# Substitutions in a minibinder against a PIN domain nuclease

The starting design is a 65-residue helical minibinder that rests its second and third helices against the target, a PIN domain nuclease.

Target sequence: MRFLLDTHAFLWWMNDNKRLSDTVRFQIIAAEATFVSAATAWEIATKFRLGKLPEAAAFAHELPARIEAVGFNELAVTVAHGQLAGELHGAPADPFDRMLIAQARLEGLTLISNEALFDMHGIDRLW

Starting design: SIREEFEKLSKDELWELLSKLRGARLRTKKALERAGGKSEEHKAEIEEISEEIAVAKEVLKKKMQ

Co-folded model of the target and the binder:
Amino acid sequence: MRFLLDTHAFLWWMNDNKRLSDTVRFQIIAAEATFVSAATAWEIATKFRLGKLPEAAAFAHELPARIEAVGFNELAVTVAHGQLAGELHGAPADPFDRMLIAQARLEGLTLISNEALFDMHGIDRLW
Amino acid sequence: SIREEFEKLSKDELWELLSKLRGARLRTKKALERAGGKSEEHKAEIEEISEEIAVAKEVLKKKMQ
């Protein structure tokens, strides 16, 4: 399986936060590939700059290197991703979450997220 | 053996080990791509790290039971 981490799952991984259960952590390690979106990088950098995400202090300044160091792949945002994210019907309103849903759908990735609401958009979600 | 070494590690140490091994493998895969996919040294390193990852995953899975 190939995974896309939502932003909270990525933060919990990087901070060893137990909200990310050992069962889910093992599936991430056992996966063929795990991706972190450029949208997640944009969200983290923005919130860290605004003082809204102090728990990212250890990695917010070197996200590409830190993502690589833990063995995750980067996922770029394409025009097709942007178009689908804008077209999604209904919740969520958060543009970063909408981008992750679109990328998971178009790239055939299983989204690691505790947001059951996302299931309405025809993605595979694991939690 | 490498399995015997990994069996001595705690679950937390195995999580950290797996993270480091996966990072090292990804860096080596990128180096192989930059070499046009032809570096036998990088190919051998990827195979070695992959074996270590496989053993560490098996050991961690048993400790989680």
């Amino acid at each position: 399986m190939r995974f896309l981490l939502d932003t909270h799952a990525f933060l919990w991984w990087m901070n060893d936060n137990k909200r990310l259960s050992d069962t889910v952590r093992f599936q991430i390690i056992a996966a063929e590939a795990t991706f972190v979106s450029a949208a997640t990088a944009w969200e983290i950098a923005t919130k860290f700059r605004l003082g809204k995400l102090p728990e990212a202090a250890a990695f917010a300044h070197e996200l590409p290197a830190r993502i690589e160091a833990v063995g995750f792949n980067e996922l770029a945002v394409t025009v097709a991703h942007g178009q689908l994210a804008g077209e999604l019907h209904g919740a969520p309103a958060d543009p970063f979450d909408r981008m992750l849903i679109a990328q998971a759908r178009l790239e055939g990735l299983t989204l690691i997220s505790n947001e059951a609401l996302f299931d309405m958009h025809g993605i595979d979600r694991l939690w | 053996s490498i399995r015997e070494e990994f069996e001595k590690l705690s679950k937390d140490e195995l999580w950290e080990l797996l993270s480091k091994l996966r990072g090292a493998r990804l860096r080596t895969k990128k180096a192989l791509e930059r070499a046009g996919g032809k570096s036998e040294e990088h190919k051998a390193e990827i195979e070695e790290i992959s074996e270590e990852i496989a053993v560490a995953k098996e050991v961690l899975k048993k400790k989680m039971q």

The binder's Trp15, Lys57, Leu60, Lys61 and Met64 surround Phe26 on a target helix, and its Arg22 hydrogen-bonds to the backbone of target Ile29. Further along helix 2, Leu26, Arg27 and Lys30 meet target Glu68. All structures and binding effects described here are inferred by computation, not measured.

Each candidate is built on, and compared with, the best design so far. Residues belong to the binder unless assigned to the target.

## p.Asp12Ser and p.Lys30Asp

With p.Asp12Ser and p.Lys30Asp, predicted affinity is far lower, and no reliable binding mode emerges. Asp12 only grazes target Lys18, whereas Lys30 forms a salt bridge with target Glu68. Aspartate there would replace attraction with repulsion, a plausible but unisolated cause.

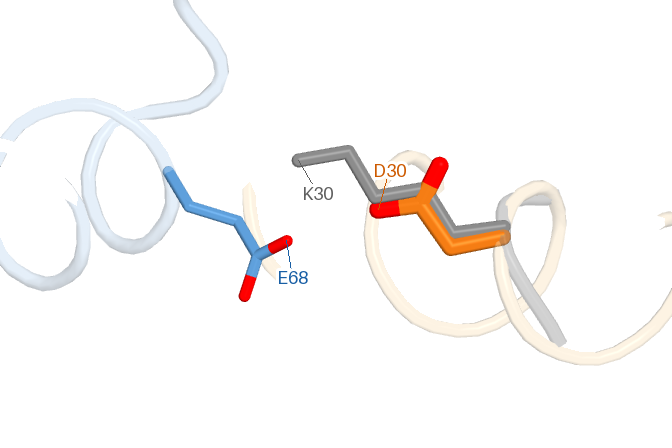
p.Lys30Asp overlaid on the earlier pose near target Glu68, with the old side chain gray, the new orange and target residues blue. In every panel, a dashed line is a polar contact in that particular model; the description keeps to bonds found in a majority of the models.

## p.Ser19Thr, p.Leu26Phe, p.Arg27Gln and p.Leu60Glu

Combining p.Ser19Thr, p.Leu26Phe, p.Arg27Gln and p.Leu60Glu puts the candidate far behind in the prediction, without a dependable pose. Leu26 and Arg27 ordinarily lie against target Glu68, and Leu60 against target Phe26. A carboxylate beside that aromatic ring may be costly, although any of the substitutions could contribute.

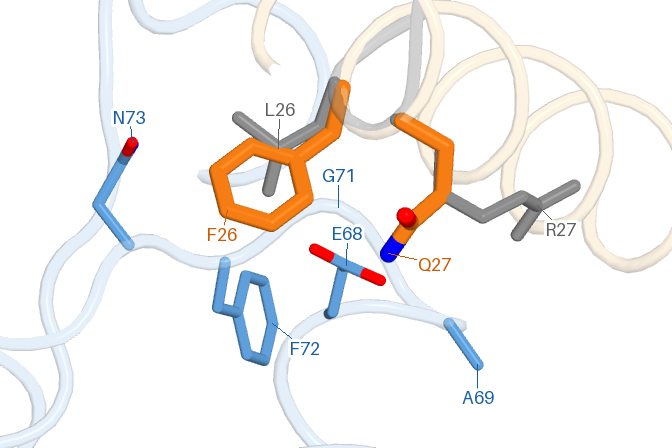
p.Leu26Phe and p.Arg27Gln overlaid on the earlier pose beside target Glu68, Ala69 and Gly71.

## p.Leu60Met

Predicted affinity is higher with p.Leu60Met, which is carried forward. Like leucine, methionine rests on target Phe26. Elsewhere, Lys11 gains a salt bridge with target Asp22 and Ser19 settles against target Val70, suggesting that the flexible side chain lets the binder seat itself differently.

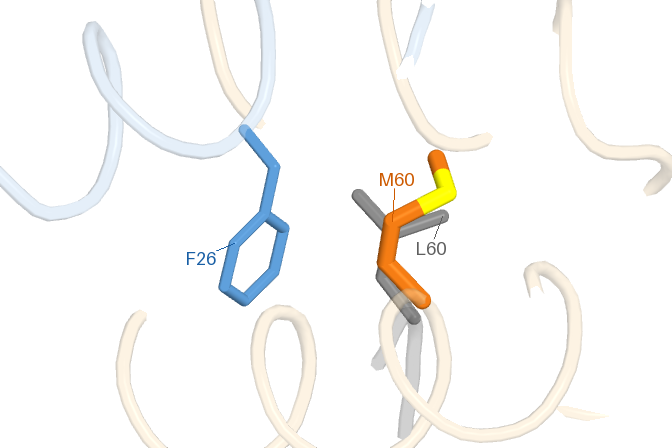
p.Leu60Met beside target Phe26.

## p.Ser19Lys and p.Met60His

The candidate with p.Ser19Lys and p.Met60His falls far behind in the prediction and cannot be placed with confidence. A long, charged lysine may not fit where serine meets target Val70, and polar histidine may suit target Phe26 less well than methionine.

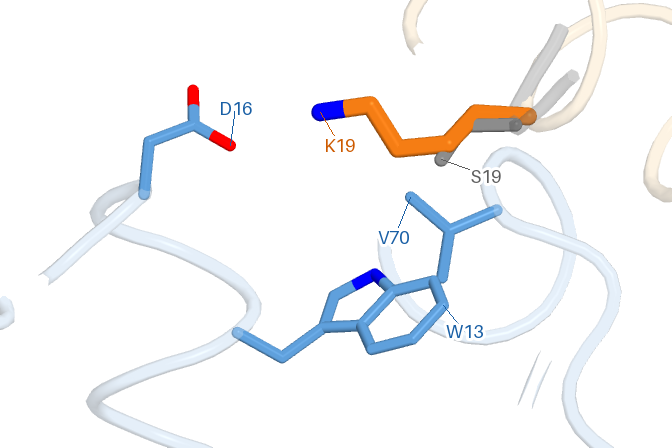
p.Ser19Lys with target Trp13, Asp16 and Val70.

## p.Lys11Arg and p.Arg22Lys

Exchanging basic residues through p.Lys11Arg and p.Arg22Lys gives much lower predicted affinity. Arg11 keeps the salt bridge to target Asp22, while Lys22 keeps the backbone hydrogen bond to target Ile29 and adds one to target Ala31. Trp15, Ser19 and Lys57 lose some packing, but the contacts hardly explain so large a drop.

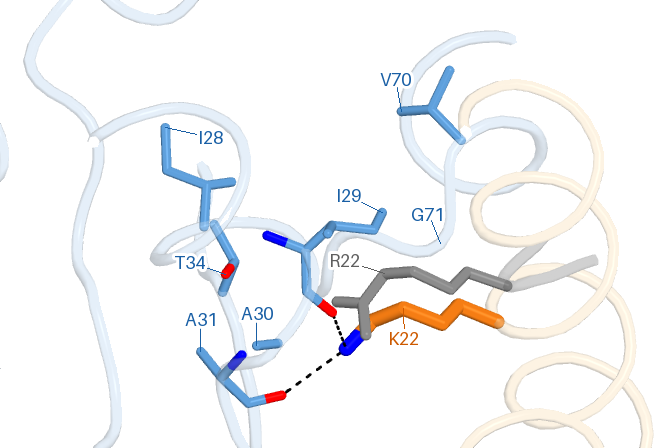
p.Arg22Lys with target residues including Ile29 and Ala31.

## p.Trp15Phe and p.Leu18Ile

Together, p.Trp15Phe and p.Leu18Ile come out ahead in the prediction, and both are kept. Phenylalanine gives up tryptophan's hydrogen bond to target Asp22 but covers the same target patch of Asp22, Arg25, Phe26 and Ile29. Ile18, like leucine, touches target Ile29.

Ser19 and Arg22 gain hydrogen bonds to the target backbone at Val70 and Ala31, respectively, although Lys57 loses packing and Asp12 nears the like-charged target Asp22. The smaller ring may let helix 2 sit more snugly, but credit belongs to the pair.

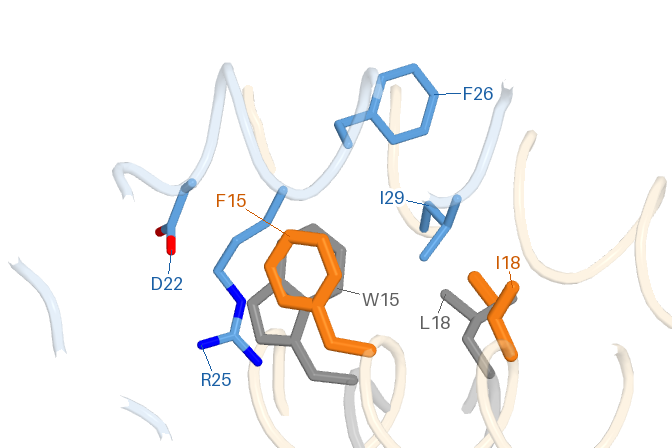
p.Trp15Phe and p.Leu18Ile with target Asp22, Arg25, Phe26 and Ile29.

## p.Ser19Thr and p.Gly23Ala

Predicted affinity is lower with p.Ser19Thr and p.Gly23Ala. Thr19 trades serine's backbone hydrogen bond for packing on target Val70, and Ala23 reaches target Ala69, which glycine only brushes. Meanwhile, Asp12 loses its salt bridge to target Lys18 and Phe15 leaves target Asp22, so the added methyl groups may displace helix 2.

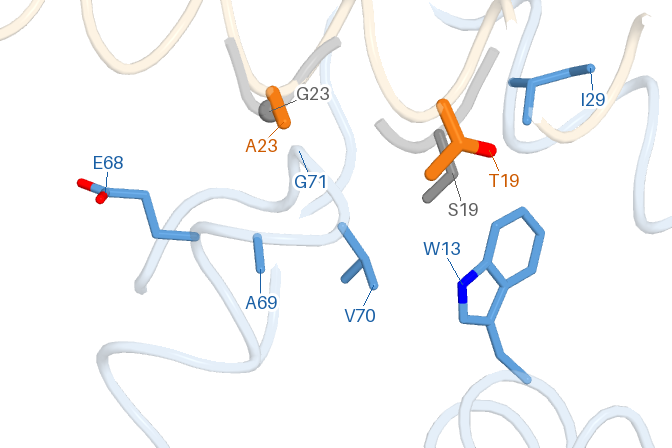
p.Ser19Thr and p.Gly23Ala with target residues including Ala69 and Val70.

## p.Ile18Val, p.Arg22Lys, p.Leu26Thr and p.Arg27Ser

Shortening side chains with p.Ile18Val, p.Arg22Lys, p.Leu26Thr and p.Arg27Ser leaves predicted affinity far lower. Val18 still touches target Ile29, but Lys22 lacks the hydrogen bond to target Ala31, and Thr26 no longer reaches target Gly71. A new hydrogen bond from Ser27 to target Glu68 apparently cannot offset the thinner packing.

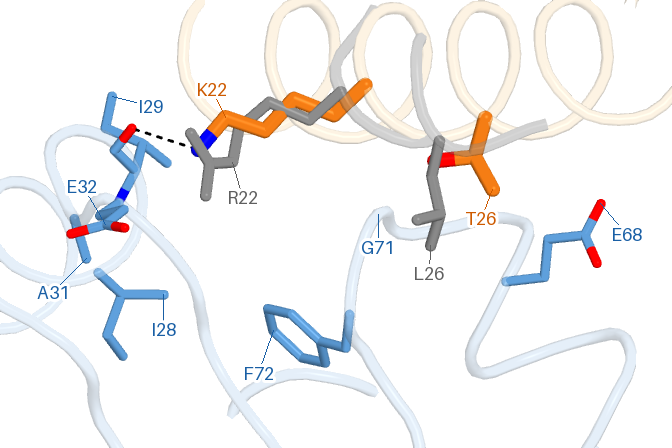
p.Arg22Lys and p.Leu26Thr with target residues including Ile29, Ala31, Glu68 and Gly71.

## p.Phe15Trp, p.Ile18Leu, p.Arg22Glu and p.Leu26Phe

The prediction places p.Phe15Trp, p.Ile18Leu, p.Arg22Glu and p.Leu26Phe, taken together, far behind. The binder shifts: Glu22, unable to donate arginine's hydrogen bonds, moves to target Val70 and Gly71, and the binder's new Phe26 lies on target Ala65, Glu68 and Ala69. The salt bridges from Lys11 and Asp12 disappear, consistent with a generally poorer fit.

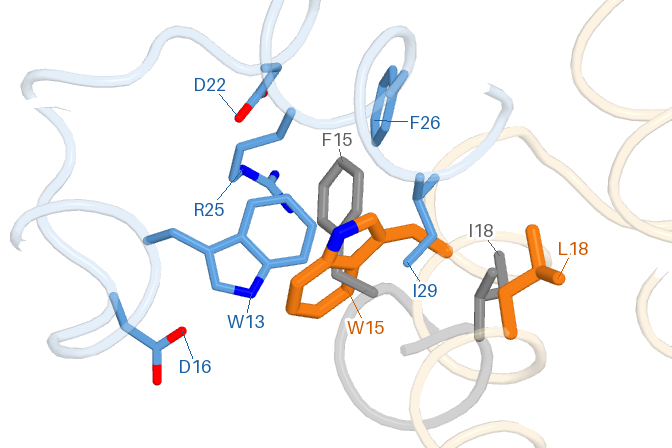
p.Phe15Trp and p.Ile18Leu with target residues including Arg25, Phe26 and Ile29.

## p.Gly23Ala

On its own, p.Gly23Ala comes out behind in the prediction. The methyl group again meets target Ala69, and Lys57 gains a hydrogen bond to the backbone of target Ala30. These contacts do not explain the decline, though this substitution could account for the earlier result with p.Ser19Thr.

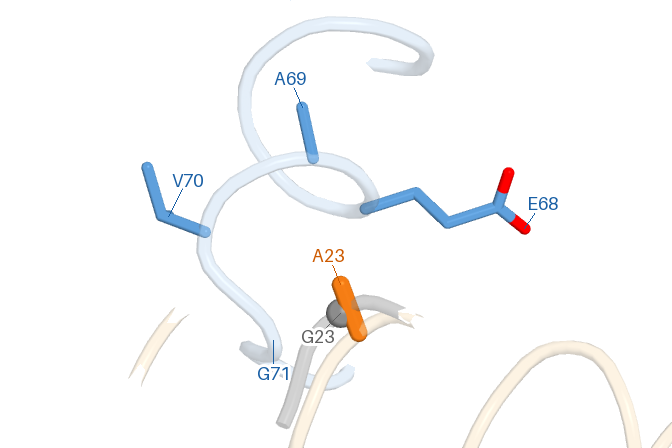
p.Gly23Ala with target Glu68, Ala69, Val70 and Gly71.

## p.Met60Leu

The reversion p.Met60Leu gives higher predicted affinity and is retained. Both side chains contact target Phe26, and Lys57 now regains its packing on that ring. Because the opposite exchange helps earlier, the preference seems to depend on the surroundings, which now include Phe15 and Ile18.

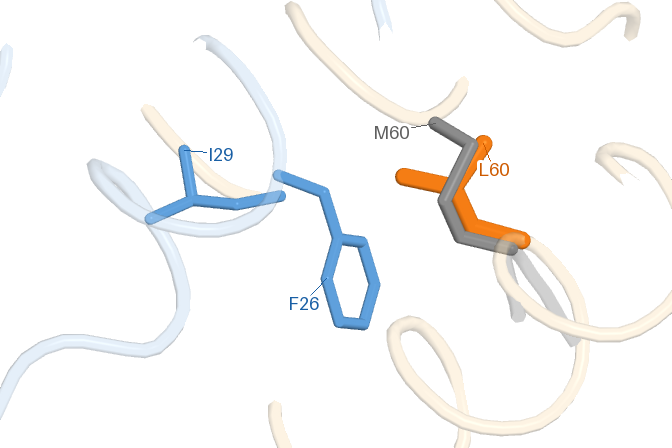
p.Met60Leu with target Phe26 and Ile29.

## p.Lys11Glu, p.Asp12Pro, p.Phe15Trp and p.Leu60Met

Predicted affinity is much lower for p.Lys11Glu, p.Asp12Pro, p.Phe15Trp and p.Leu60Met combined. Glu11 confronts target Asp22 with a like charge, and Pro12 forfeits salt bridges to target Lys18 and Arg25. Trp15 covers the usual patch, but Met60 scarcely reaches target Phe26, and Ser19 and Arg22 lose their hydrogen bonds to the target backbone. The damage probably has several sources.

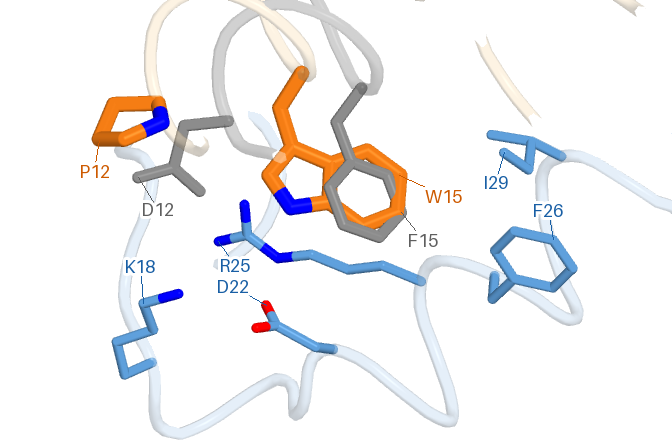
p.Phe15Trp and p.Asp12Pro with target Lys18, Asp22, Arg25, Phe26 and Ile29.

## p.Ser19Thr

Alone, p.Ser19Thr leaves predicted affinity about the same and is not adopted. Serine's hydrogen bond to the backbone of target Val70 gives way to packing against target Trp13 and Val70, apparently an even trade.

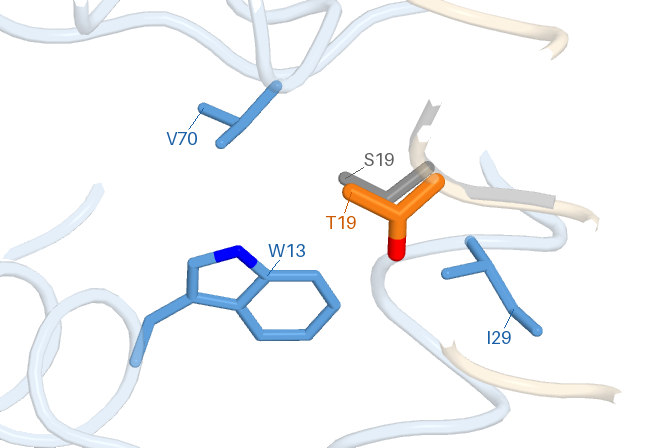
p.Ser19Thr with target Trp13, Ile29 and Val70.

## p.Lys61Glu

The charge reversal p.Lys61Glu comes out roughly level in the prediction and is set aside. Either residue leans on target Phe26, which suggests that the side chain's carbon stem matters more than its charged tip.

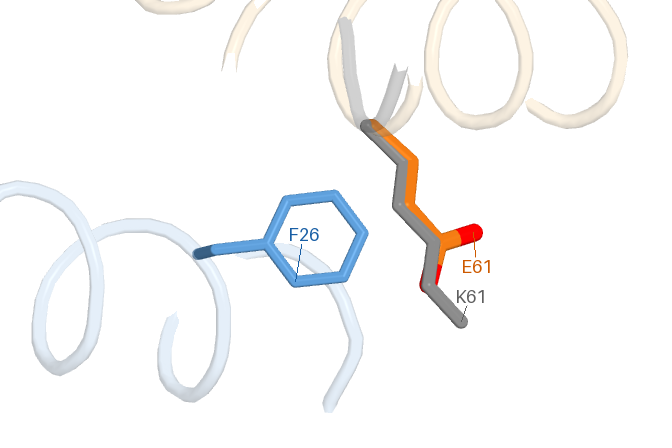
p.Lys61Glu beside target Phe26.

## p.Lys29Arg and p.Glu48Ala

With p.Lys29Arg and p.Glu48Ala, predicted affinity barely changes, and the best design so far stands. Neither position, in helix 2 or helix 3, makes lasting contact with the target before or after substitution.

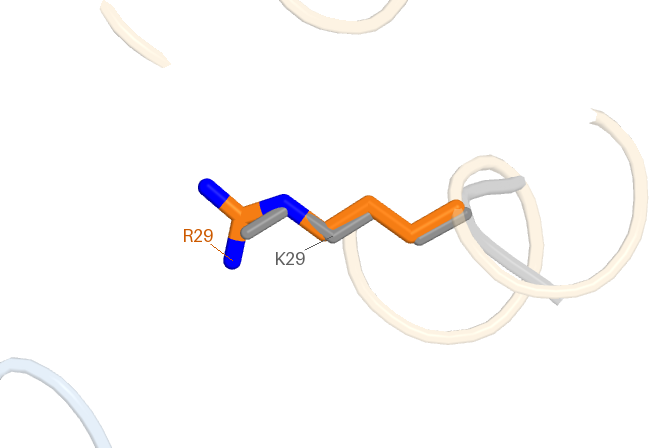
p.Lys29Arg, with no target residue close enough to be drawn.

## p.Ser19Thr, p.Gly23Ala, p.Lys29Arg and p.Lys57Leu

The candidate carrying p.Ser19Thr, p.Gly23Ala, p.Lys29Arg and p.Lys57Leu comes out ahead in the prediction, and all four are kept. Leu57 preserves lysine's contacts with target Phe26 and Ala30 and adds target Ile29, placing a fully nonpolar side chain on a hydrophobic surface. Thr19 and Ala23 meet target Val70 and Ala69, respectively, while Arg29 just grazes target Glu32.

The other three substitutions bring no gain in earlier candidates, so Leu57 is the likeliest contributor, although it is never tested alone.

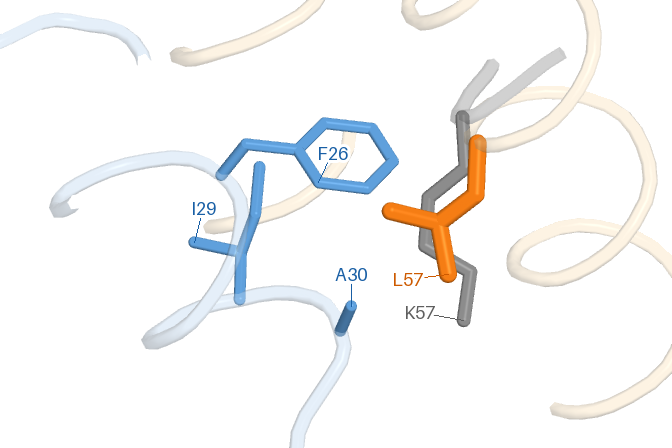
p.Lys57Leu with target Phe26, Ile29 and Ala30.

## p.Lys11Asn and p.Arg22Leu

Predicted affinity is essentially unchanged by p.Lys11Asn and p.Arg22Leu, which are not kept. Asn11 loses the salt bridge to target Asp22, and Leu22 loses the backbone hydrogen bonds to target Ile29 and Ala31. A new hydrogen bond from Arg29 to the backbone of target Glu32 may partly compensate, but the lost interactions appear dispensable in this setting.

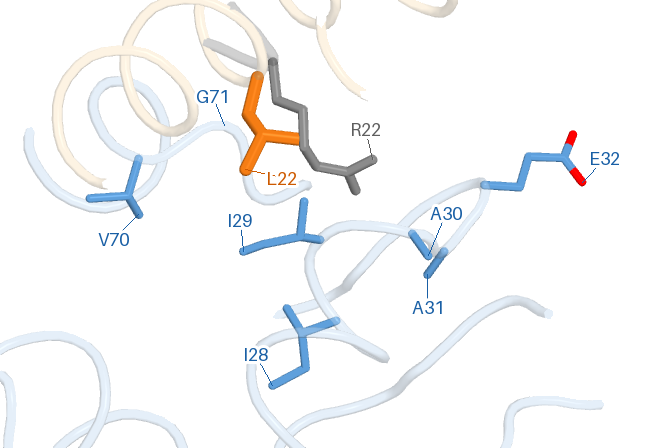
p.Arg22Leu with target residues including Ile29, Ala31, Val70 and Gly71.

## The final design and what the target favors

The best design overall differs from the start by p.Trp15Phe, p.Leu18Ile, p.Ser19Thr, p.Gly23Ala, p.Lys29Arg and p.Lys57Leu. Its predicted affinity is far higher, and its interface is modelled with confidence.

Final design: SIREEFEKLSKDELFELITKLRAARLRTRKALERAGGKSEEHKAEIEEISEEIAVALEVLKKKMQ

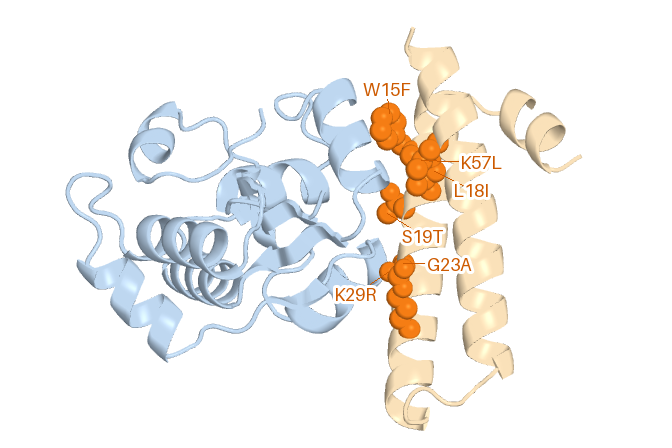
The final complex, with the target pale blue, the binder pale orange and side chains that differ from the start as orange spheres.

The predictions favor nonpolar coverage of target Phe26, Ile29 and Ala30, supplied by Phe15, Ile18, Leu57, Leu60 and Met64. Position 60 accepts leucine or methionine depending on context, whereas position 61 tolerates either charge. Facing target Ala69 and Val70, small residues are favored: serine or threonine at 19, and glycine at 23, with alanine succeeding only in the combination containing Leu57.

Around target Glu68, the favored arrangement keeps Leu26, Arg27 and the Lys30 salt bridge. Arg22 bonds to the target backbone and Lys11 pairs with target Asp22, yet leucine and asparagine can jointly replace them.

The predictions argue against acidic residues at 11, 22, 30 or 60, proline at 12, lysine at 19 or 22, histidine at 60, and phenylalanine or threonine at 26. Each appears only alongside other substitutions, so these are cautions rather than isolated effects.